Client: The target is 2-C-methyl-D-erythritol 4-phosphate cytidylyltransferase from Prochlorococcus marinus.

Target sequence: MHFLIPAAGSGSRMKAGKNKLLIDLEGESLIYWTLKSVFSASSTNWVGIIGQPKDKELLLNSAKNFAHKVHWINGGDTRQESVFNGLKALPKDAEKVLIHDGARCLINPELIDQCANQLDQNEAVILATKVTDTIKIVDNEGFIKETPDRNYLWAAQTPQGFLVDRLKKAHTMAIDKNWKVTDDASLFEMLNWKVKIIEGTYSNIKITSPIDLKIAKLFVKNSTPS

Starting nanobody, numbered sequentially: QVQLVESGGGLVQAGGSLRLSCAASGFTVSGRSSGWYRQAPGKQRELVAAIASGGLPAYADFVKGRFTISRGNAKNTVYLQMNSLSVEDTAVYYCATDPEAEGGELAELYWGQGTQVTVSS

Computed backbone of the complex, before any changes:
């Protein structure tokens, strides 16, 4: 199984701050913990990190012993472009790929292997969890329009797994049609291609705020070393 | 305009219970990480409980099963149920939530003004 880890960042938040994947979590960087989980999965045999050139040395240094096992790929201006750059950098014999957010450092290696196994029967799979909150659809003025039935709502996570040739085609068509997406599964959906859900875990959070970092700290301090 | 307003604090005897509420306006709390922090006089502000965007709760070690964090999305409110309170729980309790999550850097939190909790012996 080949892995691509988007680590480039995107959007308007890139000011004087540093890449959040370099932030310390119990003595190691966020990216270190993510790589530890990815390399603990039995299906992992190739890993690419997709980042900005300015972050390369810092990210690889913080990856410590994993730095020799990863392939660096220069990212684009968006996550979508970065993933496409990663797809073009895959070995020519790569048939299946998992895309995993670098900020999801608590991913369970067994769930990684489940995603890999499901690609034997499916062209695309994602981790997702059932929505536990009541979700509201709101208008541009902040008034509630409706409440969807949450029994049919799932929150998407990563890994997201794909056949490489299908995902490359989807990204190429997205460029031609000027489609903008926040995850790779959306491209399959826009092409009416099927995507299978694998139930993930609620602990597979994406670190986006200091609150998320505090949550992650509580989970990892009891697992080092395990 | 984003606003967080805490309520439900007050004076309670040791062993008692309080329920704190954090009402949000100008954004929705569903799909966002939220937390309760506290600050006693002369001490640093510390996390008490958090709930991740996906609903996972987490608690500081000193909570020891006494507190429960939850979201009430119908009222756009984050709750902290506090049971078996002791004098050491006396502090100002602050609600915090993240902005809409995106990007490669950690975002700054939105904070409420705080609600006083005082536990008498």
């Amino acid at each position: 199984m080949h892995f691509l880890i988007p680590a480039a960042g995107s959007g308007s938040r890139m000011k004087a701050g540093k890449n959040k994947l370099l932030i310390d979590l119990e003595g190691e960087s966020l990216i270190y913990w993510t790589l530890k989980s990815v390399f603990s999965a039995s299906s992992t045999n190739w890993v690419g990190i997709i980042g900005q050139p300015k972050d390369k040395e810092l990210l690889l240094n913080s990856a410590k012993n994993f730095a020799h096992k990863v392939h660096w790929i220069n990212g684009g201006d968006t996550r979508q472009e970065s993933v496409f750059n990663g797809l073009k950098a895959l070995p020519k014999d790569a048939e299946k790929v998992l895309i995993h957010d670098g900020a999801r450092c608590l991913i369970n290696p067994e769930l990684i292997d489940q995603c890999a196994n499901q690609l034997d029967q499916n062209e695309a799979v994602i981790l997702a969890t059932k929505v536990t909150d009541t979700i509201k659809i709101v208008d541009n003025e902040g008034f509630i329009k409706e409440t969807p039935d949450r029994n049919y709502l799932w929150a998407a996570q990563t890994p997201q797994g794909f056949l490489v040739d299908r995902l490359k085609k989807a990204h190429t068509m997205a460029i031609d049609k000027n489609w903008k997406v926040t995850d790779d599964a959306s491209l399959f959906e826009m092409l009416n291609w099927k995507v299978k859900i694998i139930e993930g875990t609620y602990s597979n959070i994406k670190i986006t705020s200091p609150i998320d970092l505090k949550i992650a700290k509580l989970f990892v301090k009891n697992s080092t070393p395990s | 305009q984003v606003q967080l307003v805490e309520s439900g604090g007050g004076l309670v005897q040791a062993g008692g219970s309080l329920r704190l509420s954090c009402a949000a306006s100008g954004f929705t709390v569903s799909g966002r990480s939220s937390g309760w922090y506290r600050q006693a006089p002369g001490k640093q502000r510390e996390l008490v409980a958090a709930i991740a965007s996906g609903g996972l709760p987490a608690y500081a070690d000193f909570v020891k099963g006494r507190f429960t964090i939850s979201r009430g999305n119908a009222k756009n409110t984050v709750y902290l149920q506090m049971n078996s309170l002791s004098v050491e729980d006396t502090a100002v309790y602050y609600c915090a939530t993240d902005p809409e999550a995106e990007g490669g850097e950690l975002a700054e939190l939105y904070w409420g003004q705080g609600t006083q909790v005082t536990v008498s012996s």

Consultant: All structures and binding effects discussed here are inferred by computation, not measured.

Client: The first variant is G104Y in the binder's CDR3, where glycine shares a backbone hydrogen bond with target K20. What happens?

Consultant: It is predicted to bind more tightly than the start and becomes the running best. Y104 keeps that bond, lies against target K18, N19, K54 and D55, and hydrogen-bonds to D55. Nearby contacts shift too, with binder E102 gaining a salt bridge to target K206. The ring probably covers surface that glycine cannot reach, while its hydroxyl suits the acidic partner.

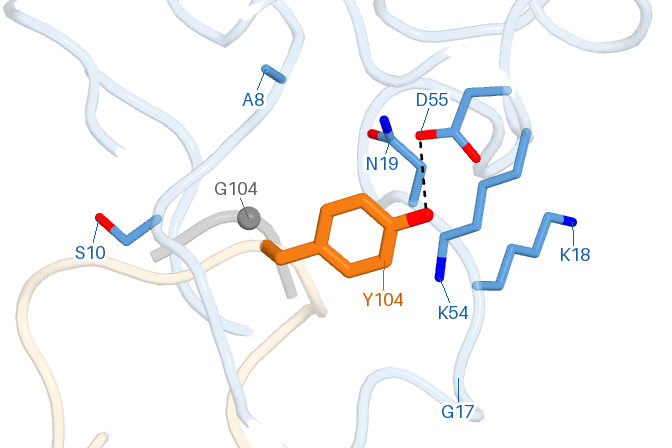
G104Y near target K18, N19, K54 and D55, with the old residue gray, the new side chain orange and the target's residues blue. Throughout, dashed lines are the polar contacts of just the one model drawn; the text follows the consensus of the predictions, so the two can differ.

Client: What about Y104N, replacing the ring that meets that target patch with a small amide?

Consultant: Predicted binding is weaker, so Y104 stays. N104 retains the backbone bond to target K20 and touches target G9, but loses the tyrosine's other partners. Since glycine and asparagine both trail tyrosine, this position seems to reward reach and aromatic surface.

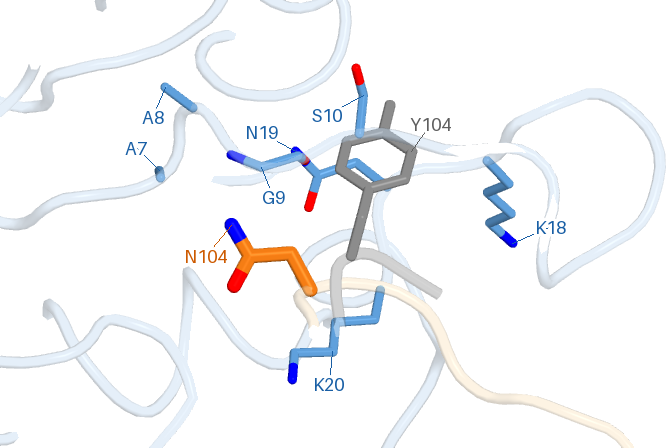
Y104N beside target G9, K18, N19 and K20.

Client: Binder D98, in CDR3, hydrogen-bonds to target T208, touches S209 and sits near D212. How does D98S fare?

Consultant: This variant is predicted to bind more tightly and takes over as the running best. S98 gives up the hydrogen bond and only grazes target S209 and I211. The likely benefit is the removal of a negative charge close to target D212, and relieving that repulsion appears to outweigh the lost bond.

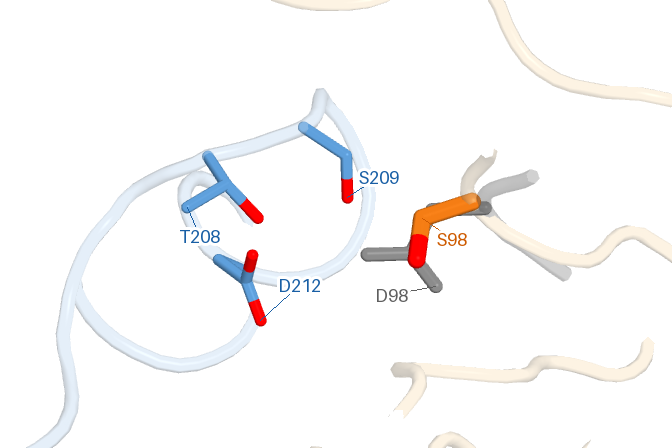
D98S with target T208, S209 and D212.

Client: And P99G? That CDR3 proline has no consistent contact with the target.

Consultant: Predicted binding is about the same, and P99 remains. Glycine finds no lasting partner either. Some neighboring contacts go, including the salt bridge from binder E102 to target K206, but the loop apparently does not depend on proline's rigidity.

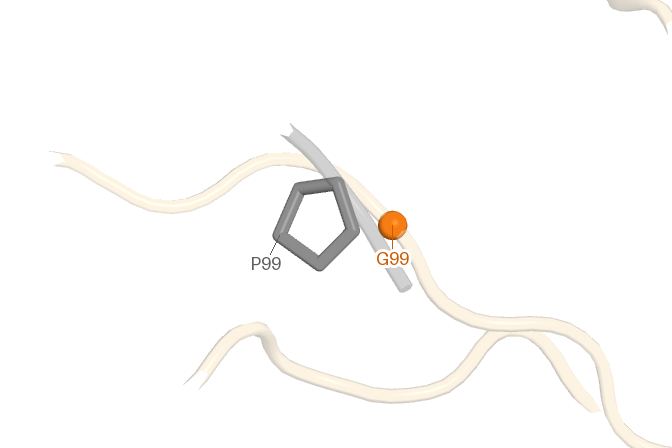
P99G, with no target residue near enough to draw.

Client: L106 in CDR3 rests against target K20, I23, T208, S209 and P210. What does L106W do?

Consultant: The variant is predicted to bind more weakly, so leucine is kept. W106 reaches target L213 but loses target K20, while binder Y104 changes partners and binder E102 loses its salt bridge. The bulky indole may displace a loop that leucine already fits well.

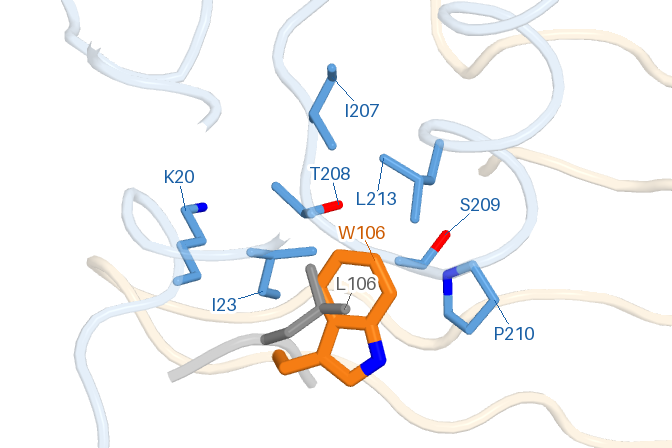
L106W among target K20, I23, T208, S209, P210 and L213.

Client: What about A101G, at a CDR3 alanine that just brushes target T208?

Consultant: There is no appreciable change in predicted binding, and A101 stays. Glycine has the same marginal contact, suggesting that the methyl group contributes little.

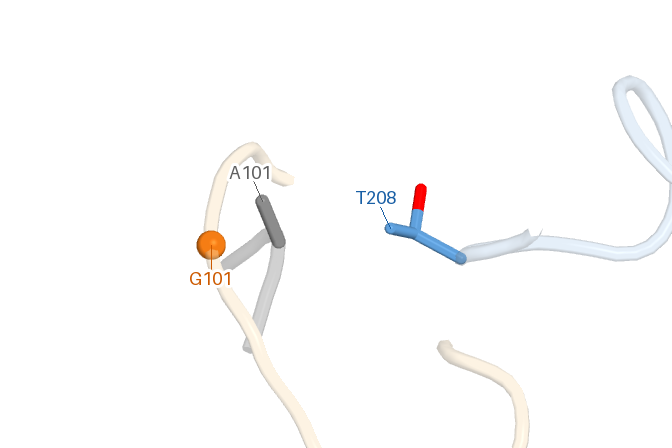
A101G next to target T208.

Client: The backbone of G103, also in CDR3, hydrogen-bonds to target K20. What comes of G103L?

Consultant: It is predicted to bind far more weakly and is dropped. L103 loses that bond and makes no stable contact in return. Binder E102 also loses its salt bridge, and binder Y104 leaves target S12 and K15. Glycine may permit a backbone shape or close approach that leucine cannot manage.

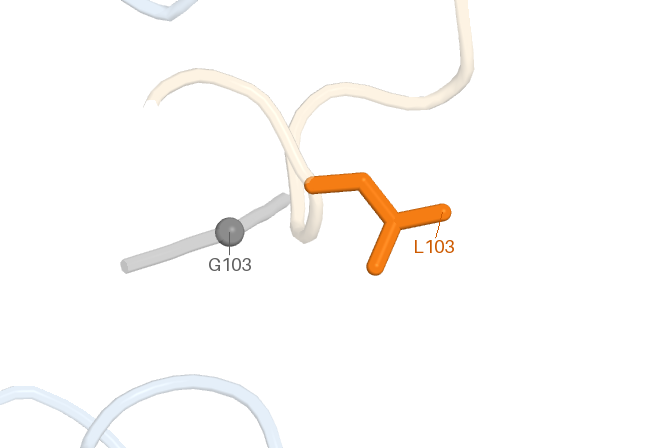
G103L, with the old binder laid onto the new pose and no target residue near enough to draw.

Client: L109 in CDR3 leans on target P210 and I211. How does L109E compare?

Consultant: It comes out level with the running best in predicted binding, so L109 is retained. E109 touches both residues and hydrogen-bonds to the backbone of target I211, while binder Y37 meets target K214. Those gains may be offset by the cost of partly burying a charge.

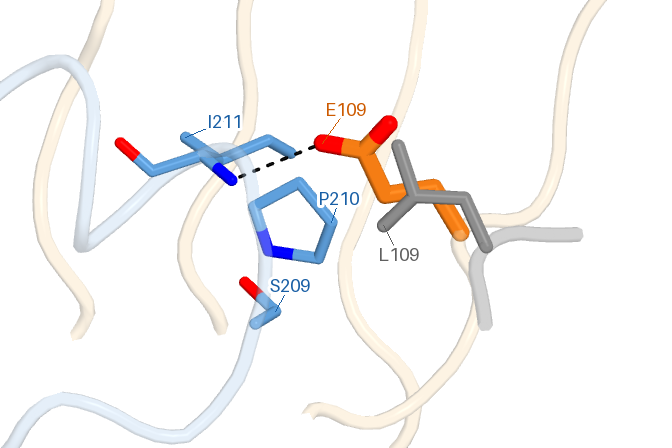
L109E alongside target S209, P210 and I211.

Client: In CDR2, L56 contacts target Y202, S203 and F219, while its neighbor P57 has no steady partner. What about L56Y with P57T?

Consultant: The pair is predicted to bind more tightly, and both mutations enter the running best. Y56 keeps target Y202 and S203 and trades F219 for I215, while T57 still has no partner. An aromatic ring plausibly suits this largely hydrophobic patch, but replacing proline could also relax the backbone, so neither mutation can take sole credit.

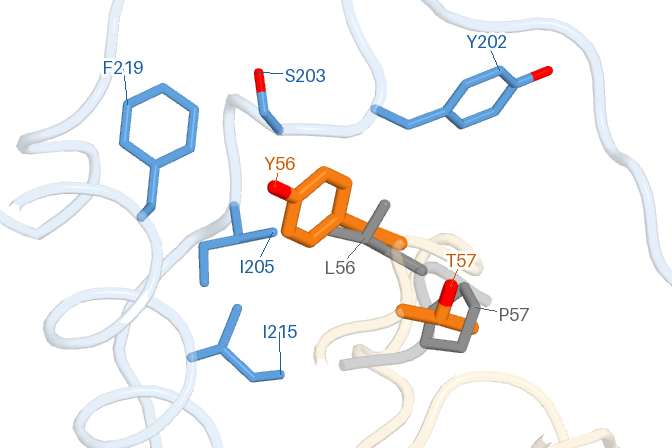
L56Y and P57T near target Y202, S203, I215 and F219.

Client: Binder Y56 now touches target Y202, S203 and I215. What is the effect of Y56K?

Consultant: Weaker binding is predicted, and Y56 stays. Lysine still reaches target Y202 and S203 but loses I215. A flexible, charged chain probably covers this patch less well than a ring. The side chain at 56 evidently matters, though the contribution of P57T remains open.

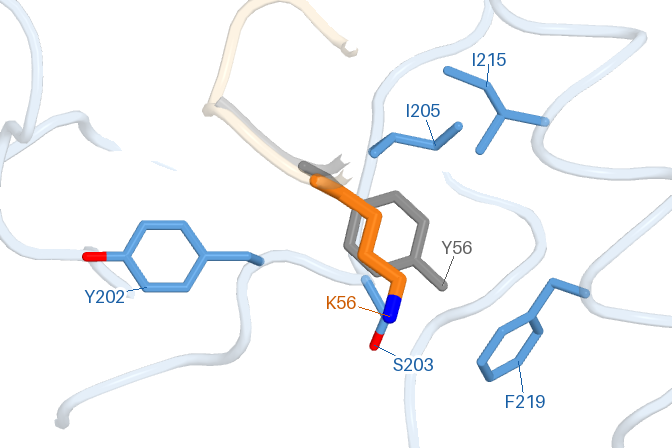
Y56K with target Y202, S203, I215 and F219.

Client: S33 in CDR1 touches target I211 and hydrogen-bonds to D212. E105 in CDR3 lies against target G17 and bonds to its backbone. What happens with S33H and E105Q together?

Consultant: This variant is predicted to bind far more weakly, so neither is carried forward. H33 hydrogen-bonds to target T208 and D212 and contacts I211 and D212, while Q105 stays against target G17 without its hydrogen bond. The contacts alone do not explain so large a drop. Histidine might crowd a small space, but the two effects cannot be separated.

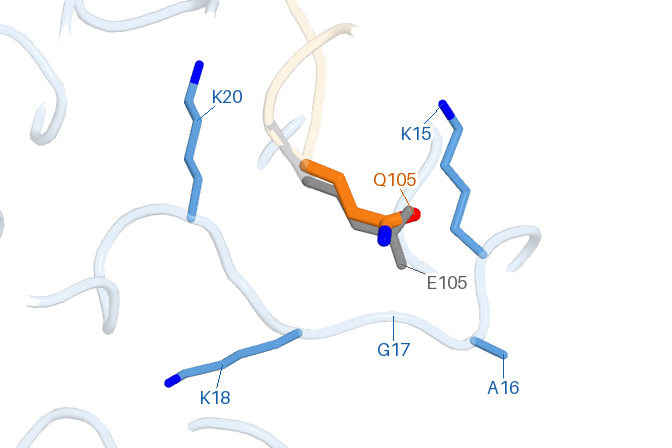
E105Q near target K15, A16, G17, K18 and K20.

Client: A96, at the base of CDR3, makes only glancing contact with target I211. What about A96W?

Consultant: Binding is predicted to be much weaker, and alanine stays. The binder cannot be placed reliably on the target, so there are no new contacts to interpret. One possibility is that tryptophan lacks room and disturbs how CDR3 sits.

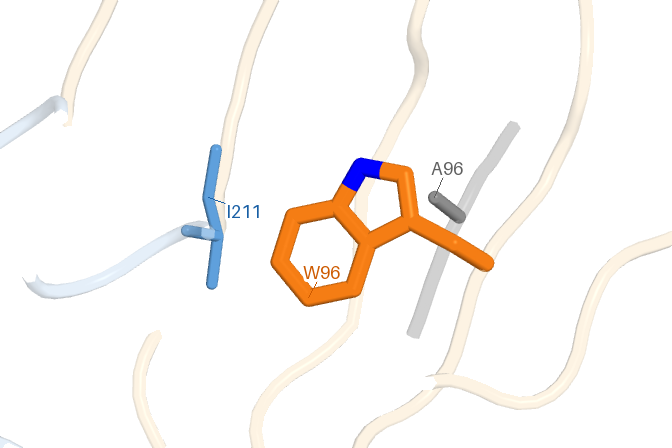
A96W beside target I211.

Client: How does A101S do, given that binder alanine's faint contact with target T208?

Consultant: Predicted binding is essentially unchanged, leaving the running best as it is. Serine likewise only skims target T208, and binder S30 picks up a contact with target D133. Alanine, glycine and serine seem interchangeable here.

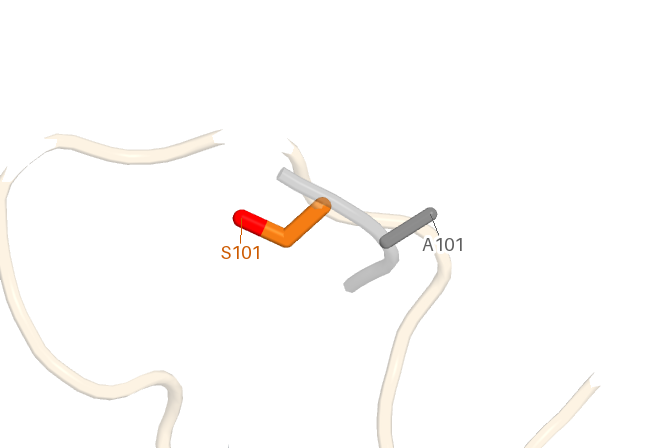
A101S, with no target residue close enough to show.

Client: What does L109E do with binder Y56 and T57 in place? The leucine still rests on target P210 and I211.

Consultant: Again the variant is predicted to bind about as tightly, and L109 remains. Glutamate keeps both contacts and bonds to the backbone of target I211, with binder Y37 again meeting target K214. Its methylene groups may stand in for part of leucine's surface.

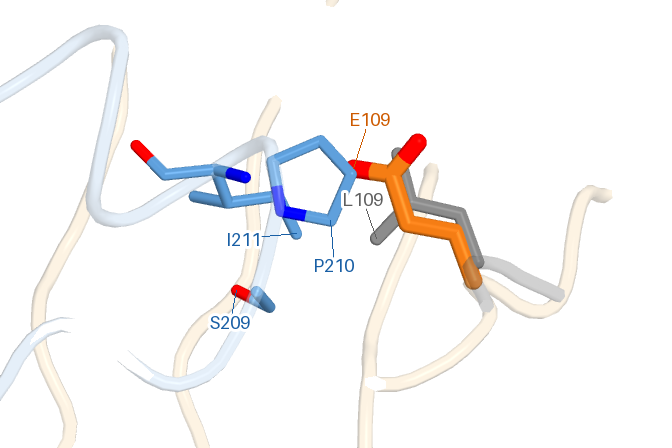
L109E against target S209, P210 and I211.

Client: E102 in CDR3 forms the salt bridge to target K206. What follows from E102A?

Consultant: Predicted binding hardly moves, and E102 is kept. Alanine loses the bridge and has only slight contact with target K20, K206 and T208. The charge pair may be worth little because water competes for both partners.

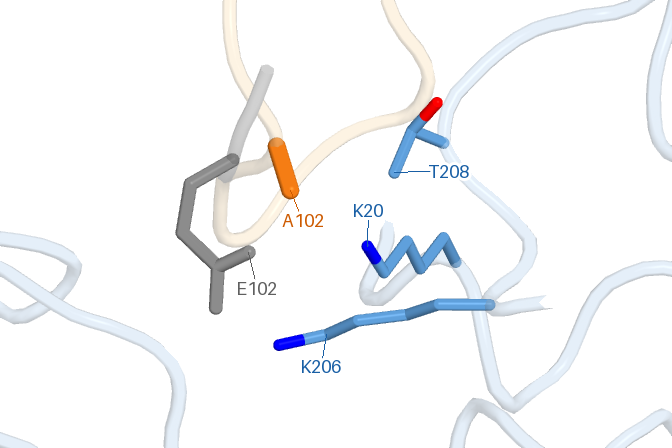
E102A with target K20, K206 and T208.

Client: What about S33A with E105R? Binder S33 touches target I211 and bonds to D212, and binder E105 touches and bonds to target G17.

Consultant: Together they leave predicted binding about where it is, and neither is adopted. A33 keeps target I211 but loses the hydrogen bond. R105 leaves target G17 and merely brushes M14, A16, K18 and K20. Unless the mutations offset each other, neither hydrogen bond is essential. That makes histidine's bulk a plausible, though unproven, cause of the drop with S33H and E105Q.

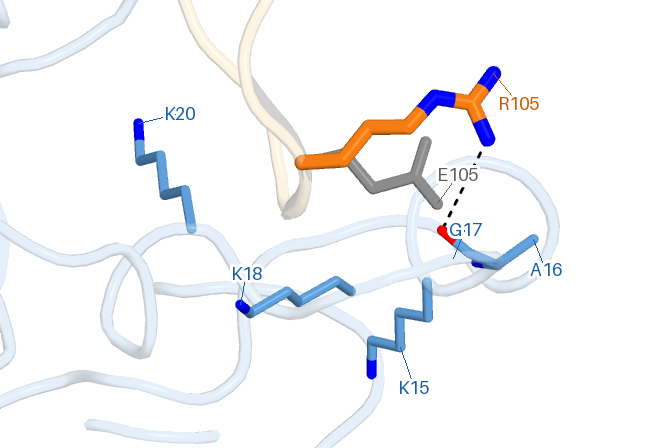
E105R near target K15, A16, G17, K18 and K20.

Client: Which design ranks highest overall?

Consultant: The one carrying L56Y, P57T, D98S and G104Y. It is predicted to bind far more tightly than the start, with a confidently modelled interface.

Its sequence: QVQLVESGGGLVQAGGSLRLSCAASGFTVSGRSSGWYRQAPGKQRELVAAIASGGYTAYADFVKGRFTISRGNAKNTVYLQMNSLSVEDTAVYYCATSPEAEGYELAELYWGQGTQVTVSS

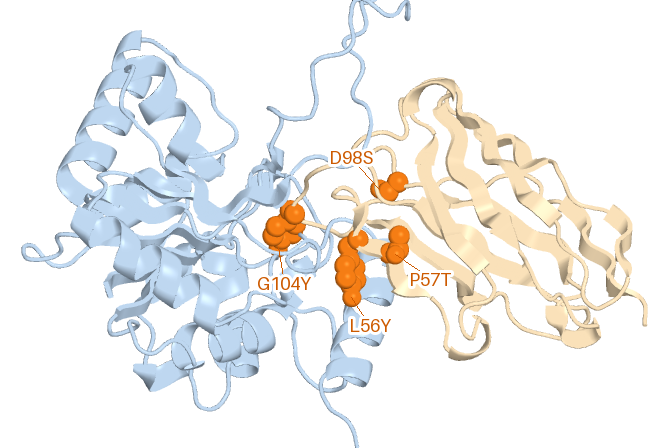
The whole final complex, with the target pale blue, the binder pale orange and side chains that differ from the start as orange spheres.

Client: What does this target want from a binder?

Consultant: In CDR3, the predictions favor tyrosine at 104, spanning the target loop around K18 and N19 and bonding to D55. They also favor glycine at 103 for the backbone bond to target K20, leucine at 106 against target I23 and P210, and a small neutral residue at 98 near target D212. In CDR2 they favor tyrosine at 56, accompanied by T57, against target Y202, S203 and I215. A small residue at binder position 33 looks the safer choice.

Binder positions 99, 101, 102 and 109 tolerate the mutations tried, with no predicted gain. The predictions argue against tryptophan at 96 or 106, leucine at 103, a short residue at 104, lysine at 56 and an acid at 98. Shape and charge compatibility appear to count for more than simply adding hydrogen bonds or salt bridges.